The target was a winged helix-turn-helix transcriptional regulator from Nonomuraea.

Target sequence: MDIDPDGIRAPYLQLADTLRARIETGEFPPGRKVPSQTQLEEESGLSRNTVKKALDVLKSEGLLITAPGRGLFVTGPDNTSPT

Starting antibody Fv, with VH and VL each numbered sequentially: VH: EVQLVQSGPELKKPGASVKVSCKASGYTFTFFAMNWVRQAPGQGLEWMGWINAMFDEPTYADDFKGRFVFSLDTSVSTAYLQISSLKAEDTAVYYCERQYPPDNWGQGTLVTVSS VL: DIQVTQSPSSLSASVGDRVTITCITSTDEVSVLNWYQQKPGKVPKLLISGATTLQPGVPSRFSGSGSGTDFTLTISSLQPEDVATYYCLQKPPDGWTFGQGTKVEIK

Structure prediction before any mutation:
């Protein structure tokens, strides 16, 4: 995962961009779980707070929703049909 | 094309109830949350909360916990706002709005509460 | 509790003037900040999403800037059709908060 901590764009926004792209390419269709916060910490090497901020961006955009006790699920347009 | 079509204007007396509908078309209803936004005459926009159509779970802003109830009928792709024990200060236009760009607002429903 | 303070509450400017509207949020928590235009009797229209992203069909005289807690909507050259009330919206994951609105008028 290619995060530039010295760039103009904050690391949590860079992680959010990566996750958004994975959702938009259909890796996680609506109704599917995304990787857990712990898995994202491991994949990115970013702190727990930074990963939480990235996930909060996607929730605010309407791409993720919390199902209590079940994790974070994708919402929004279905992008699983490549053309 | 995404459309949100709301029920027509309502004139009510204090103490009555009203149910505003918001019928969605042009997208998969359960994939998006639905916001409710209030605007009293001459006033600003006020977020009332949303309902998660995937899990049928409402979330209310603090000022709207109580007399305001969000619900769904997924078989007809329709969201509802019910307001009980109406007060004069509930007079407003009520909008539904789909939570995800592009910008998709219902046309608004005027609810007037007067003696 | 998240608060969004929008200023000024109203302004009056001449056609061609540069107009600046600000929103200050009570927290720097991550959120999407949007700008809306509402003309009398009309539904709100999204102008700017994510603080800086101009929506399709919105004239290029509109721009958004800022980050953290300080955000700005700029109209580089005010036109008569820009008479409206403008709202910012901070979209934290737990609930949304509109600014109080800025009414823009032509002198």
């Amino acid at each position: 995962m290619d995060i530039d901590p010295d760039g103009i764009r904050a690391p949590y926004l860079q992680l959010a961009d990566t996750l958004r792209a994975r959702i938009e390419t259909g890796e996680f269709p609506p109704g599917r779980k995304v990787p857990s916060q712990t898995q994202l910490e491991e994949e990115s090497g970013l702190s727990r707070n930074t990963v939480k901020k990235a996930l909060d961006v996607l929730k605010s955009e309407g791409l993720l929703i919390t199902a209590p006790g079940r994790g974070l699920f994708v919402t929004g347009p279905d992008n699983t049909s490549p053309t | 094309e995404v459309q949100l079509v709301q029920s027509g204007p309502e004139l009510k007396k204090p103490g009555a109830s009203v149910k505003v509908s918001c019928k969605a078309s042009g997208y998969t209803f359960t994939f998006f949350a639905m916001n409710w936004v209030r605007q009293a005459p001459g006033q600003g926009l006020e977020w009332m909360g949303w309902i998660n159509a995937m899990f049928d779970e409402p979330t209310y802003a603090d000022d709207f916990k109580g007399r305001f109830v969000f619900s769904l009928d997924t078989s007809v792709s329709t969201a509802y706002l019910q307001i009980s024990s109406l007060k004069a200060e509930d007079t407003a236009v009520y909008y539904c709005e789909r939570q995800y760009p592009p910008d998709n607002w219902g046309q608004g429903t005027l609810v007037t509460v007067s003696s | 509790d998240i608060q969004v303070t929008q200023s000024p509450s109203s302004l009056s400017a001449s056609v061609g003037d540069r107009v600046t509207i600000t929103c200050i949020t009570s927290t720097d928590e991550v959120s999407v900040l949007n700008w809306y235009q509402q003309k009398p009797g009309k539904v709100p229209k999204l102008l700017i999403s994510g603080a800086t992203t101009l929506q399709p069909g919105v004239p290029s005289r509109f721009s958004g800037s800022g980050s953290g807690t300080d955000f700005t909507l700029t109209i580089s050259s005010l036109q008569p059709e820009d008479v409206a009330t403008y709202y910012c919206l901070q979209k934290p994951p737990d609930g949304w908060t509109f600014g109080q609105g800025t009414k823009v008028e032509i002198k």

Every structure and binding effect here was computed, and none was measured.

## Variant 1

Tryptophan in place of VH Phe55, with asparagine in place of VL Pro93, was flagged for a large predicted affinity loss. Phe55 had lain against the target's Ile65, Ala67, Arg70 and Phe73, and Pro93 against its helical Asp56 and Lys59. The variant could not be placed reliably, so the starting design remained the parent.

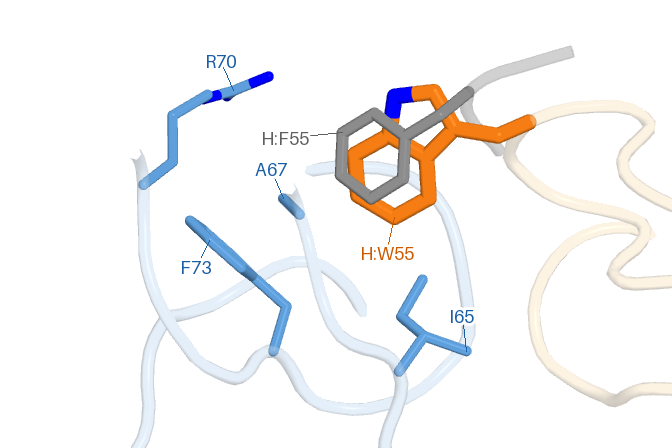
Tryptophan (orange) in place of VH Phe55 (gray), with target Ile65, Ala67, Arg70 and Phe73 (blue). Only one of the repeated predictions is pictured each time, with dashes for its possible hydrogen bonds; some don't hold up in repeat predictions, and the text doesn't count them.

## Variant 2

Taken together, tryptophan in place of VH Phe55 and alanine in place of VL Ser31 strongly disfavored predicted binding. Again no dependable pose emerged. Ser31 had no steady contact to lose, so suspicion fell on tryptophan's bulk, though that mutation was never tested alone.

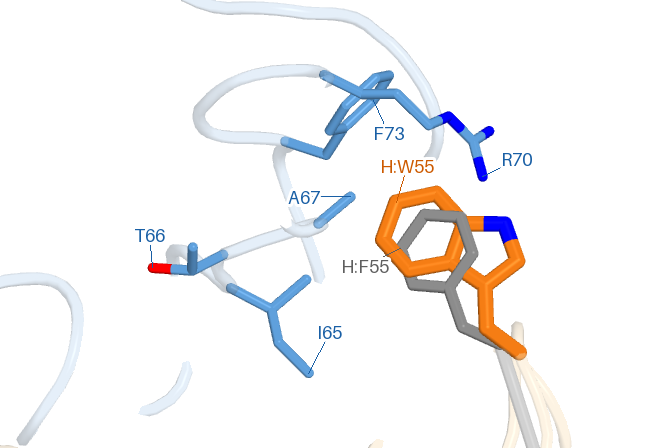
Tryptophan at VH 55, overlaid on the parent's pose near target Ile65, Ala67, Arg70 and Phe73.

## Variant 3

With glutamine in place of VH Ala33, predicted binding stayed about level. The longer side chain reached the target's Ile65, which alanine had not steadily touched, but the contact brought no clear benefit and the parent stood.

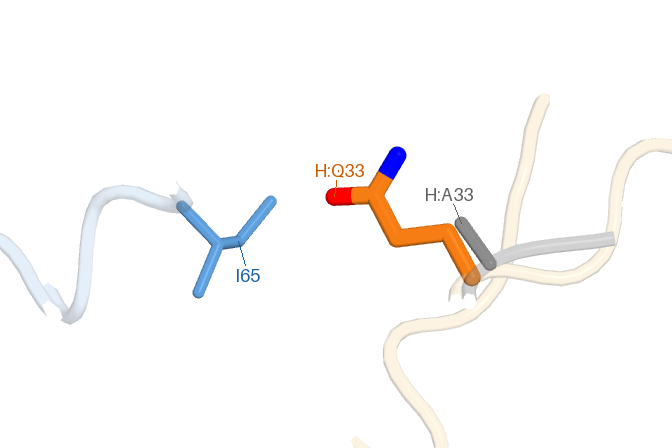
Glutamine at VH 33 beside target Ile65.

## Variant 4

For the variant with arginine in place of VL Ser31, predicted affinity decreased. Serine had made no lasting contact, and the mutant's pose was uncertain. A long, charged side chain may have fitted poorly in this first VL loop.

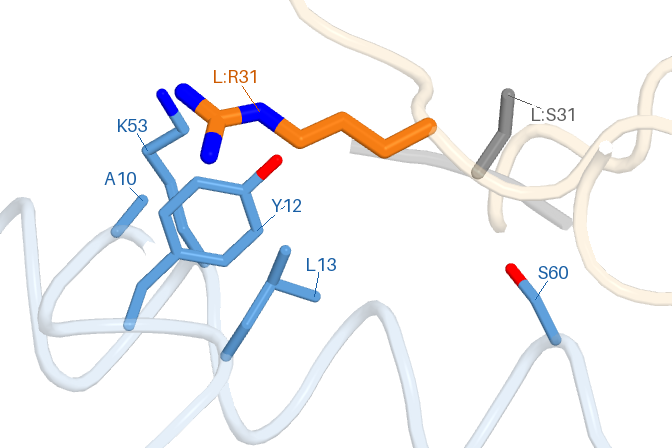
Arginine at VL 31, overlaid on the parent's pose near target Tyr12, Lys53 and Ser60.

## Variant 5

By the calculations, phenylalanine in place of VL Leu33 boosted binding, and this variant became the parent. Neither side chain steadily touched the target, and VH Phe55 even lost its contact with the target's Ile65. The contacts did not explain the gain; better internal support for the loop was one possibility.

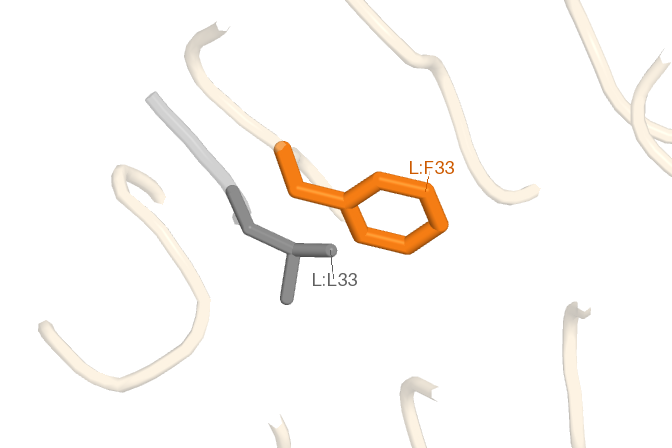
Phenylalanine at VL 33, with no target residue close enough to draw.

## Variant 6

Isoleucine in place of VH Phe32, leucine in place of VH Phe55 and isoleucine in place of VL Pro93 rendered the binder far less potent in the prediction. Phe32 had rested on the target's Gly76 and Pro77, while the other two held its strand and helix. The replacements were hydrophobic but gave no trustworthy pose, suggesting that shape mattered at one or more of these sites.

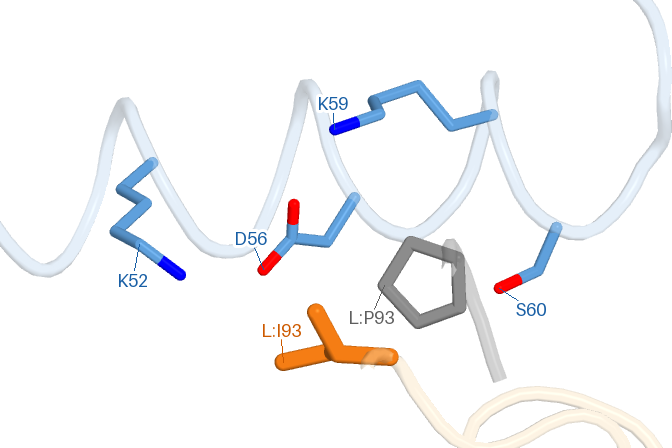
Isoleucine at VL 93, overlaid on the parent's pose near target Asp56, Lys59 and Ser60.

## Variant 7

Asparagine in place of VH Met54, with serines in place of VL Lys91 and Pro93, was flagged for a steep predicted affinity loss. Met54 had touched the target's Gly31 and Thr75, Lys91 had a backbone hydrogen bond to its Ser60, and Pro93 lay on its helix. The small polar replacements probably offered too little packing surface, but the pose was unresolved and none could be singled out.

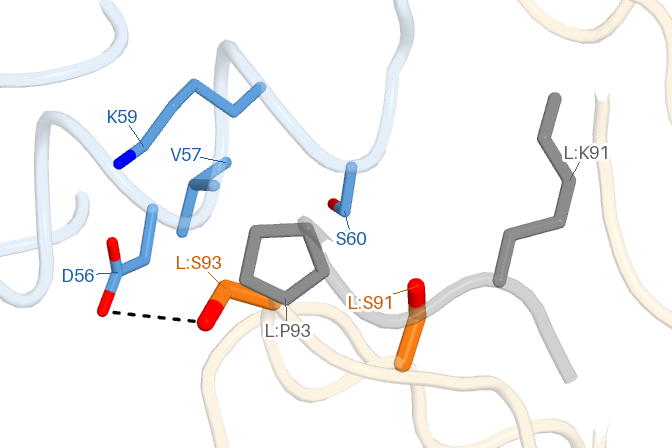
Serines at VL 91 and 93 near target Asp56, Val57, Lys59 and Ser60.

## Variant 8

Taken on its own, arginine in place of VH Tyr100 strongly disfavored predicted binding. The tyrosine, in the third VH loop, had covered the target's Gly62, Leu63 and Pro77. Trading that ring for a flexible cation left this parent without a convincing pose.

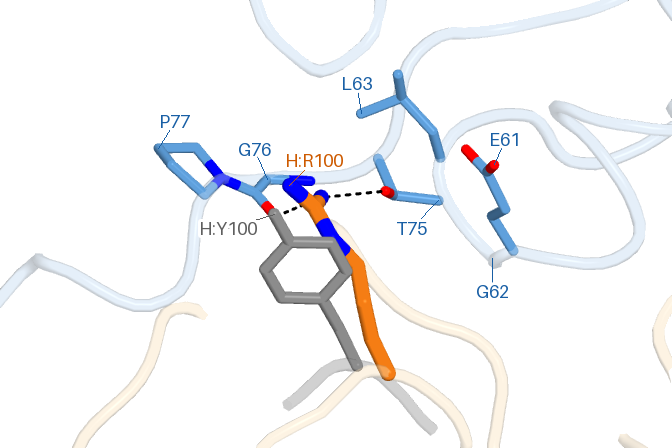
Arginine at VH 100 near target Gly62, Leu63 and Pro77.

## Variant 9

With leucine in place of VH Phe31, predicted binding fell sharply. Phe31 had pressed against the target's Pro30 and Asp78 and made a backbone hydrogen bond with its Gly76. Leucine could in principle have kept that bond, but the pose was too uncertain to tell.

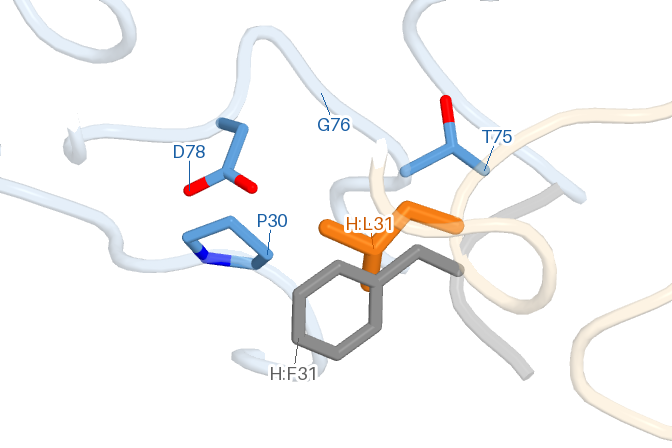
Leucine at VH 31 near target Pro30, Gly76 and Asp78.

## Variant 10

With arginine in place of VH Phe32, the variant's computed affinity decreased greatly, and no reliable pose was found. This parent may have depended on the ring lying against the target's Gly76 and Pro77.

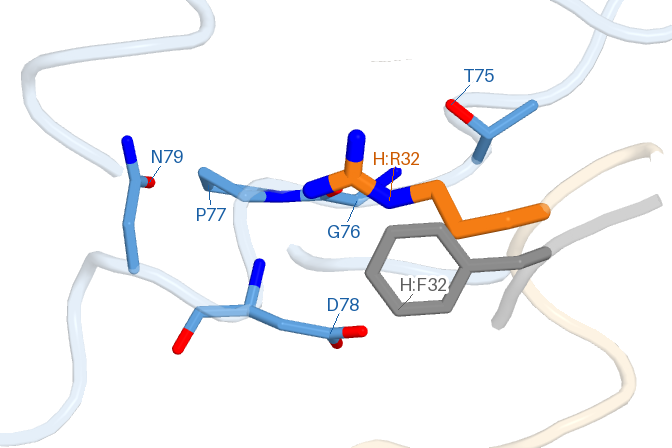
Arginine at VH 32 near target Gly76, Pro77 and Asp78.

## Variant 11

In the calculations, arginine in place of VH Tyr100 plus isoleucine in place of VL Lys91 boosted binding, giving a new parent. Arg100 kept tyrosine's contacts with the target's Gly62 and Leu63, gave up Pro77, and hydrogen-bonded to Thr75 and the Gly76 backbone. Ile91 retained the backbone bond to the target's Ser60 and also packed against it.

The same arginine alone had fared badly on the same parent, so isoleucine made the difference in this pairing. Perhaps removing lysine's charge made room for another cation, although isoleucine was never tested alone.

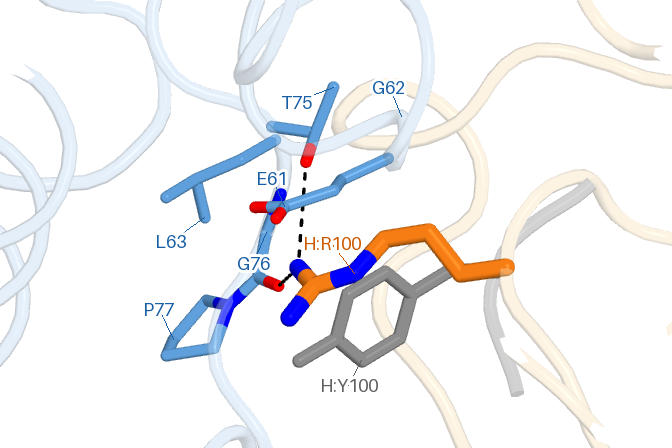
Arginine at VH 100 with target Gly62, Leu63, Thr75 and Gly76.

## Variant 12

Leucine in place of VH Phe31, glutamine in place of VH Ala33 and serine in place of VH Asn52 rendered the binder more potent in the prediction, and all were carried forward. Leu31 preserved the contacts with the target's Pro30 and Gly76, including the backbone bond. Gln33 settled onto the target's Ile65 as the smaller Ser52 withdrew from it, and VH Phe55 regained its contact there.

On earlier parents, the leucine had been costly and the glutamine neutral. Their effects seemed to depend on their surroundings, and no single mutation could take the credit.

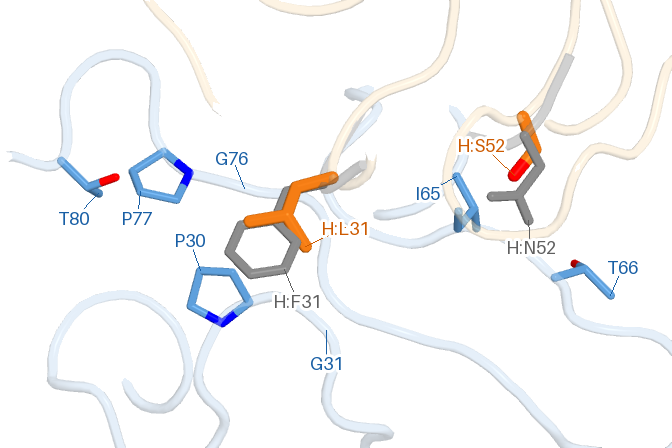
Leucine at VH 31 and serine at VH 52, with target Pro30, Ile65 and Gly76.

## Variant 13

Leucine in place of VH Phe32, with asparagine in place of VL Ser31, was flagged for a large predicted affinity loss. Leu32 touched the target's Thr75 instead of Gly76 and Pro77, and Asn31 lost serine's faint contact with its Ser60. VH Gly26 gained a backbone bond to the target's Asn79, but VH Arg100 left Gly62 and VL Val30 left Asp56, suggesting a less favorable seating overall.

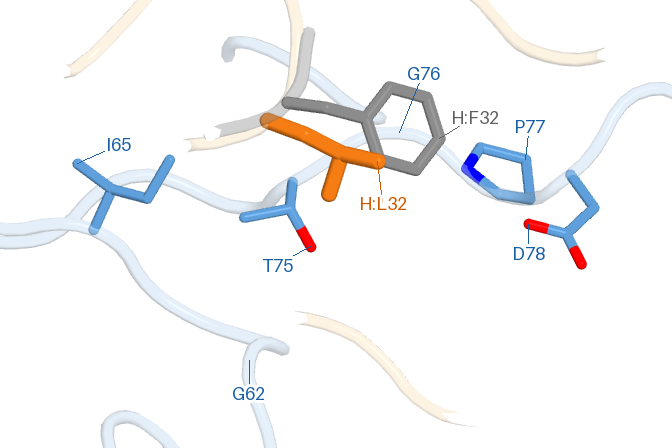
Leucine at VH 32 near target Thr75, Gly76 and Pro77.

## Variant 14

By itself, arginine in place of VH Met54 strongly disfavored predicted binding. It kept methionine's contacts with the target's Gly31, Ile65 and Phe73 and added a hydrogen bond to the Gly31 backbone, while VH Gln99 lost touch with the target's Gly62. The new bond probably could not repay the cost of putting a charge on a hydrophobic patch.

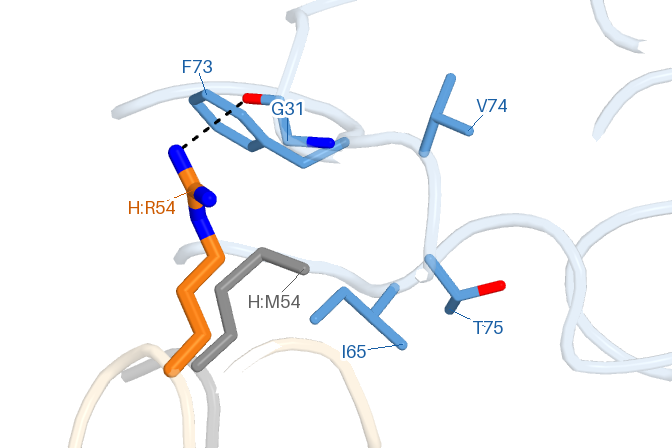
Arginine at VH 54 with target Gly31, Ile65 and Phe73.

## Variant 15

With glycine in place of VL Pro92, predicted binding fell. Both residues only grazed the target's Ser60, so contacts offered no explanation. Proline's rigidity may have helped position the neighboring VL Ile91 and Pro93.

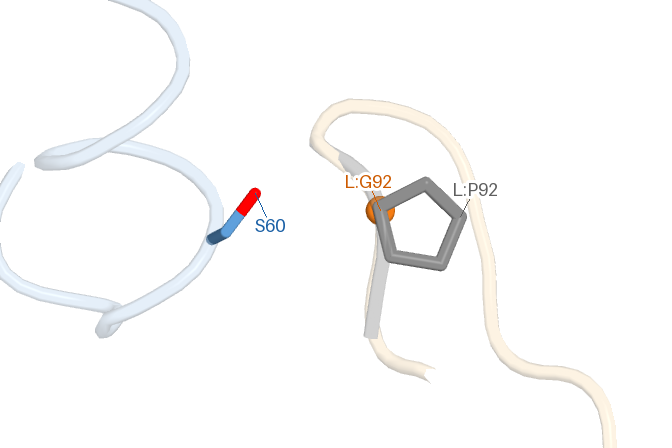
Glycine at VL 92 near target Ser60.

## Variant 16

When arginine was again put in place of VH Phe32, predicted affinity was roughly maintained. Packing on the target's Gly76 and Pro77 gave way to a hydrogen bond with the Gly76 backbone and a salt bridge with Asp78. This parent tolerated an exchange that the earlier one had not, perhaps because it was better anchored elsewhere, but the mutation was not kept.

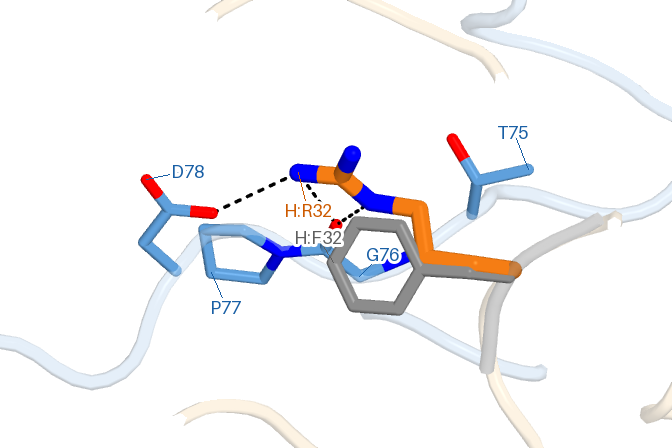
Arginine at VH 32 with target Gly76 and Asp78.

## Variant 17

According to the calculations, phenylalanine in place of VH Tyr27 with arginine in place of VH Phe32 was about neutral. Arg32 made the same polar contacts, and Phe27 brushed the target's Pro77 to Asn79, where tyrosine had brushed only Asp78. VH Val2 and Gly26 gained contacts with that loop, while VH Met54 lost the target's Ile65. The changes may have cancelled, and the parent stood.

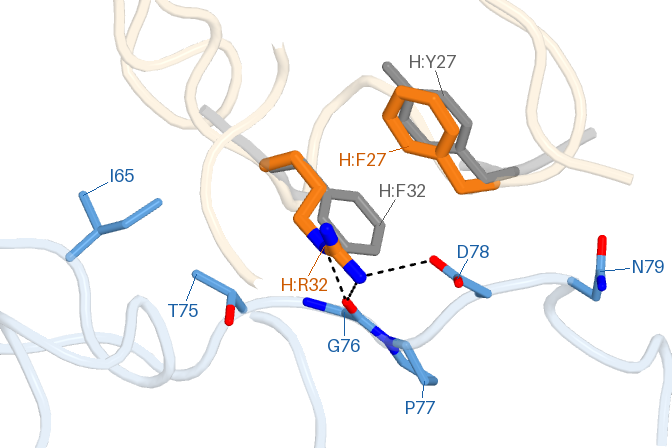
Phenylalanine at VH 27 and arginine at VH 32, with target Gly76, Pro77, Asp78 and Asn79.

## What the predictions favored

The best design was variant 12, carrying VH Leu31, Gln33, Ser52 and Arg100 with VL Phe33 and Ile91. Its predicted binding was far better than that of the start, with moderate confidence in the interface.

Final sequence: VH: EVQLVQSGPELKKPGASVKVSCKASGYTFTLFQMNWVRQAPGQGLEWMGWISAMFDEPTYADDFKGRFVFSLDTSVSTAYLQISSLKAEDTAVYYCERQRPPDNWGQGTLVTVSS VL: DIQVTQSPSSLSASVGDRVTITCITSTDEVSVFNWYQQKPGKVPKLLISGATTLQPGVPSRFSGSGSGTDFTLTISSLQPEDVATYYCLQIPPDGWTFGQGTKVEIK

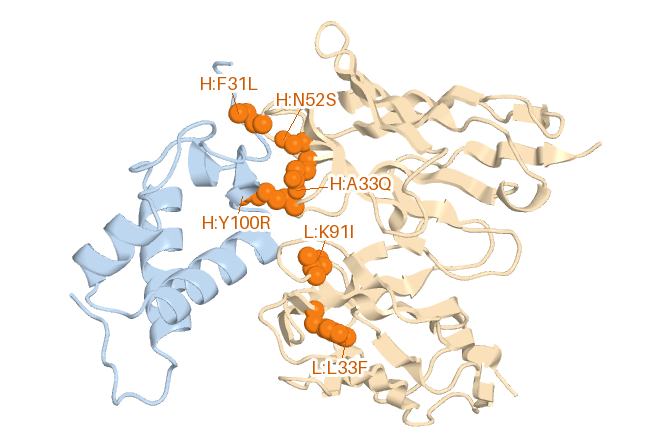
The final complex, with the target pale blue, the binder pale orange and the mutated side chains as orange spheres.

On the target's strands, around Ile65 and Phe73, the predictions favored uncharged packing from VH Met54 and Phe55, joined by Gln33 once position 52 was small. Along the target's Thr75 to Pro77 loop, they favored a backbone bond from VH Leu31, a ring at VH 32, and hydrogen bonds from VH Arg100 when paired with VL Ile91. Arginine at VH 32 was at best an even trade.

On the target's helix, from Lys53 to Glu61, they favored compact nonpolar side chains at VL Val30, Val32, Ile91 and Pro93, with Pro92 and Phe33 possibly supporting the loops.

They disfavored arginine at VH 54 or VL 31 and glycine at VL 92. Every variant that replaced VH Phe55 or VL Pro93, or put an aliphatic residue at VH 32, also fared poorly, though always alongside other mutations. Extra contacts alone did not ensure better predicted binding, and a mutation's effect often depended on the residues around it.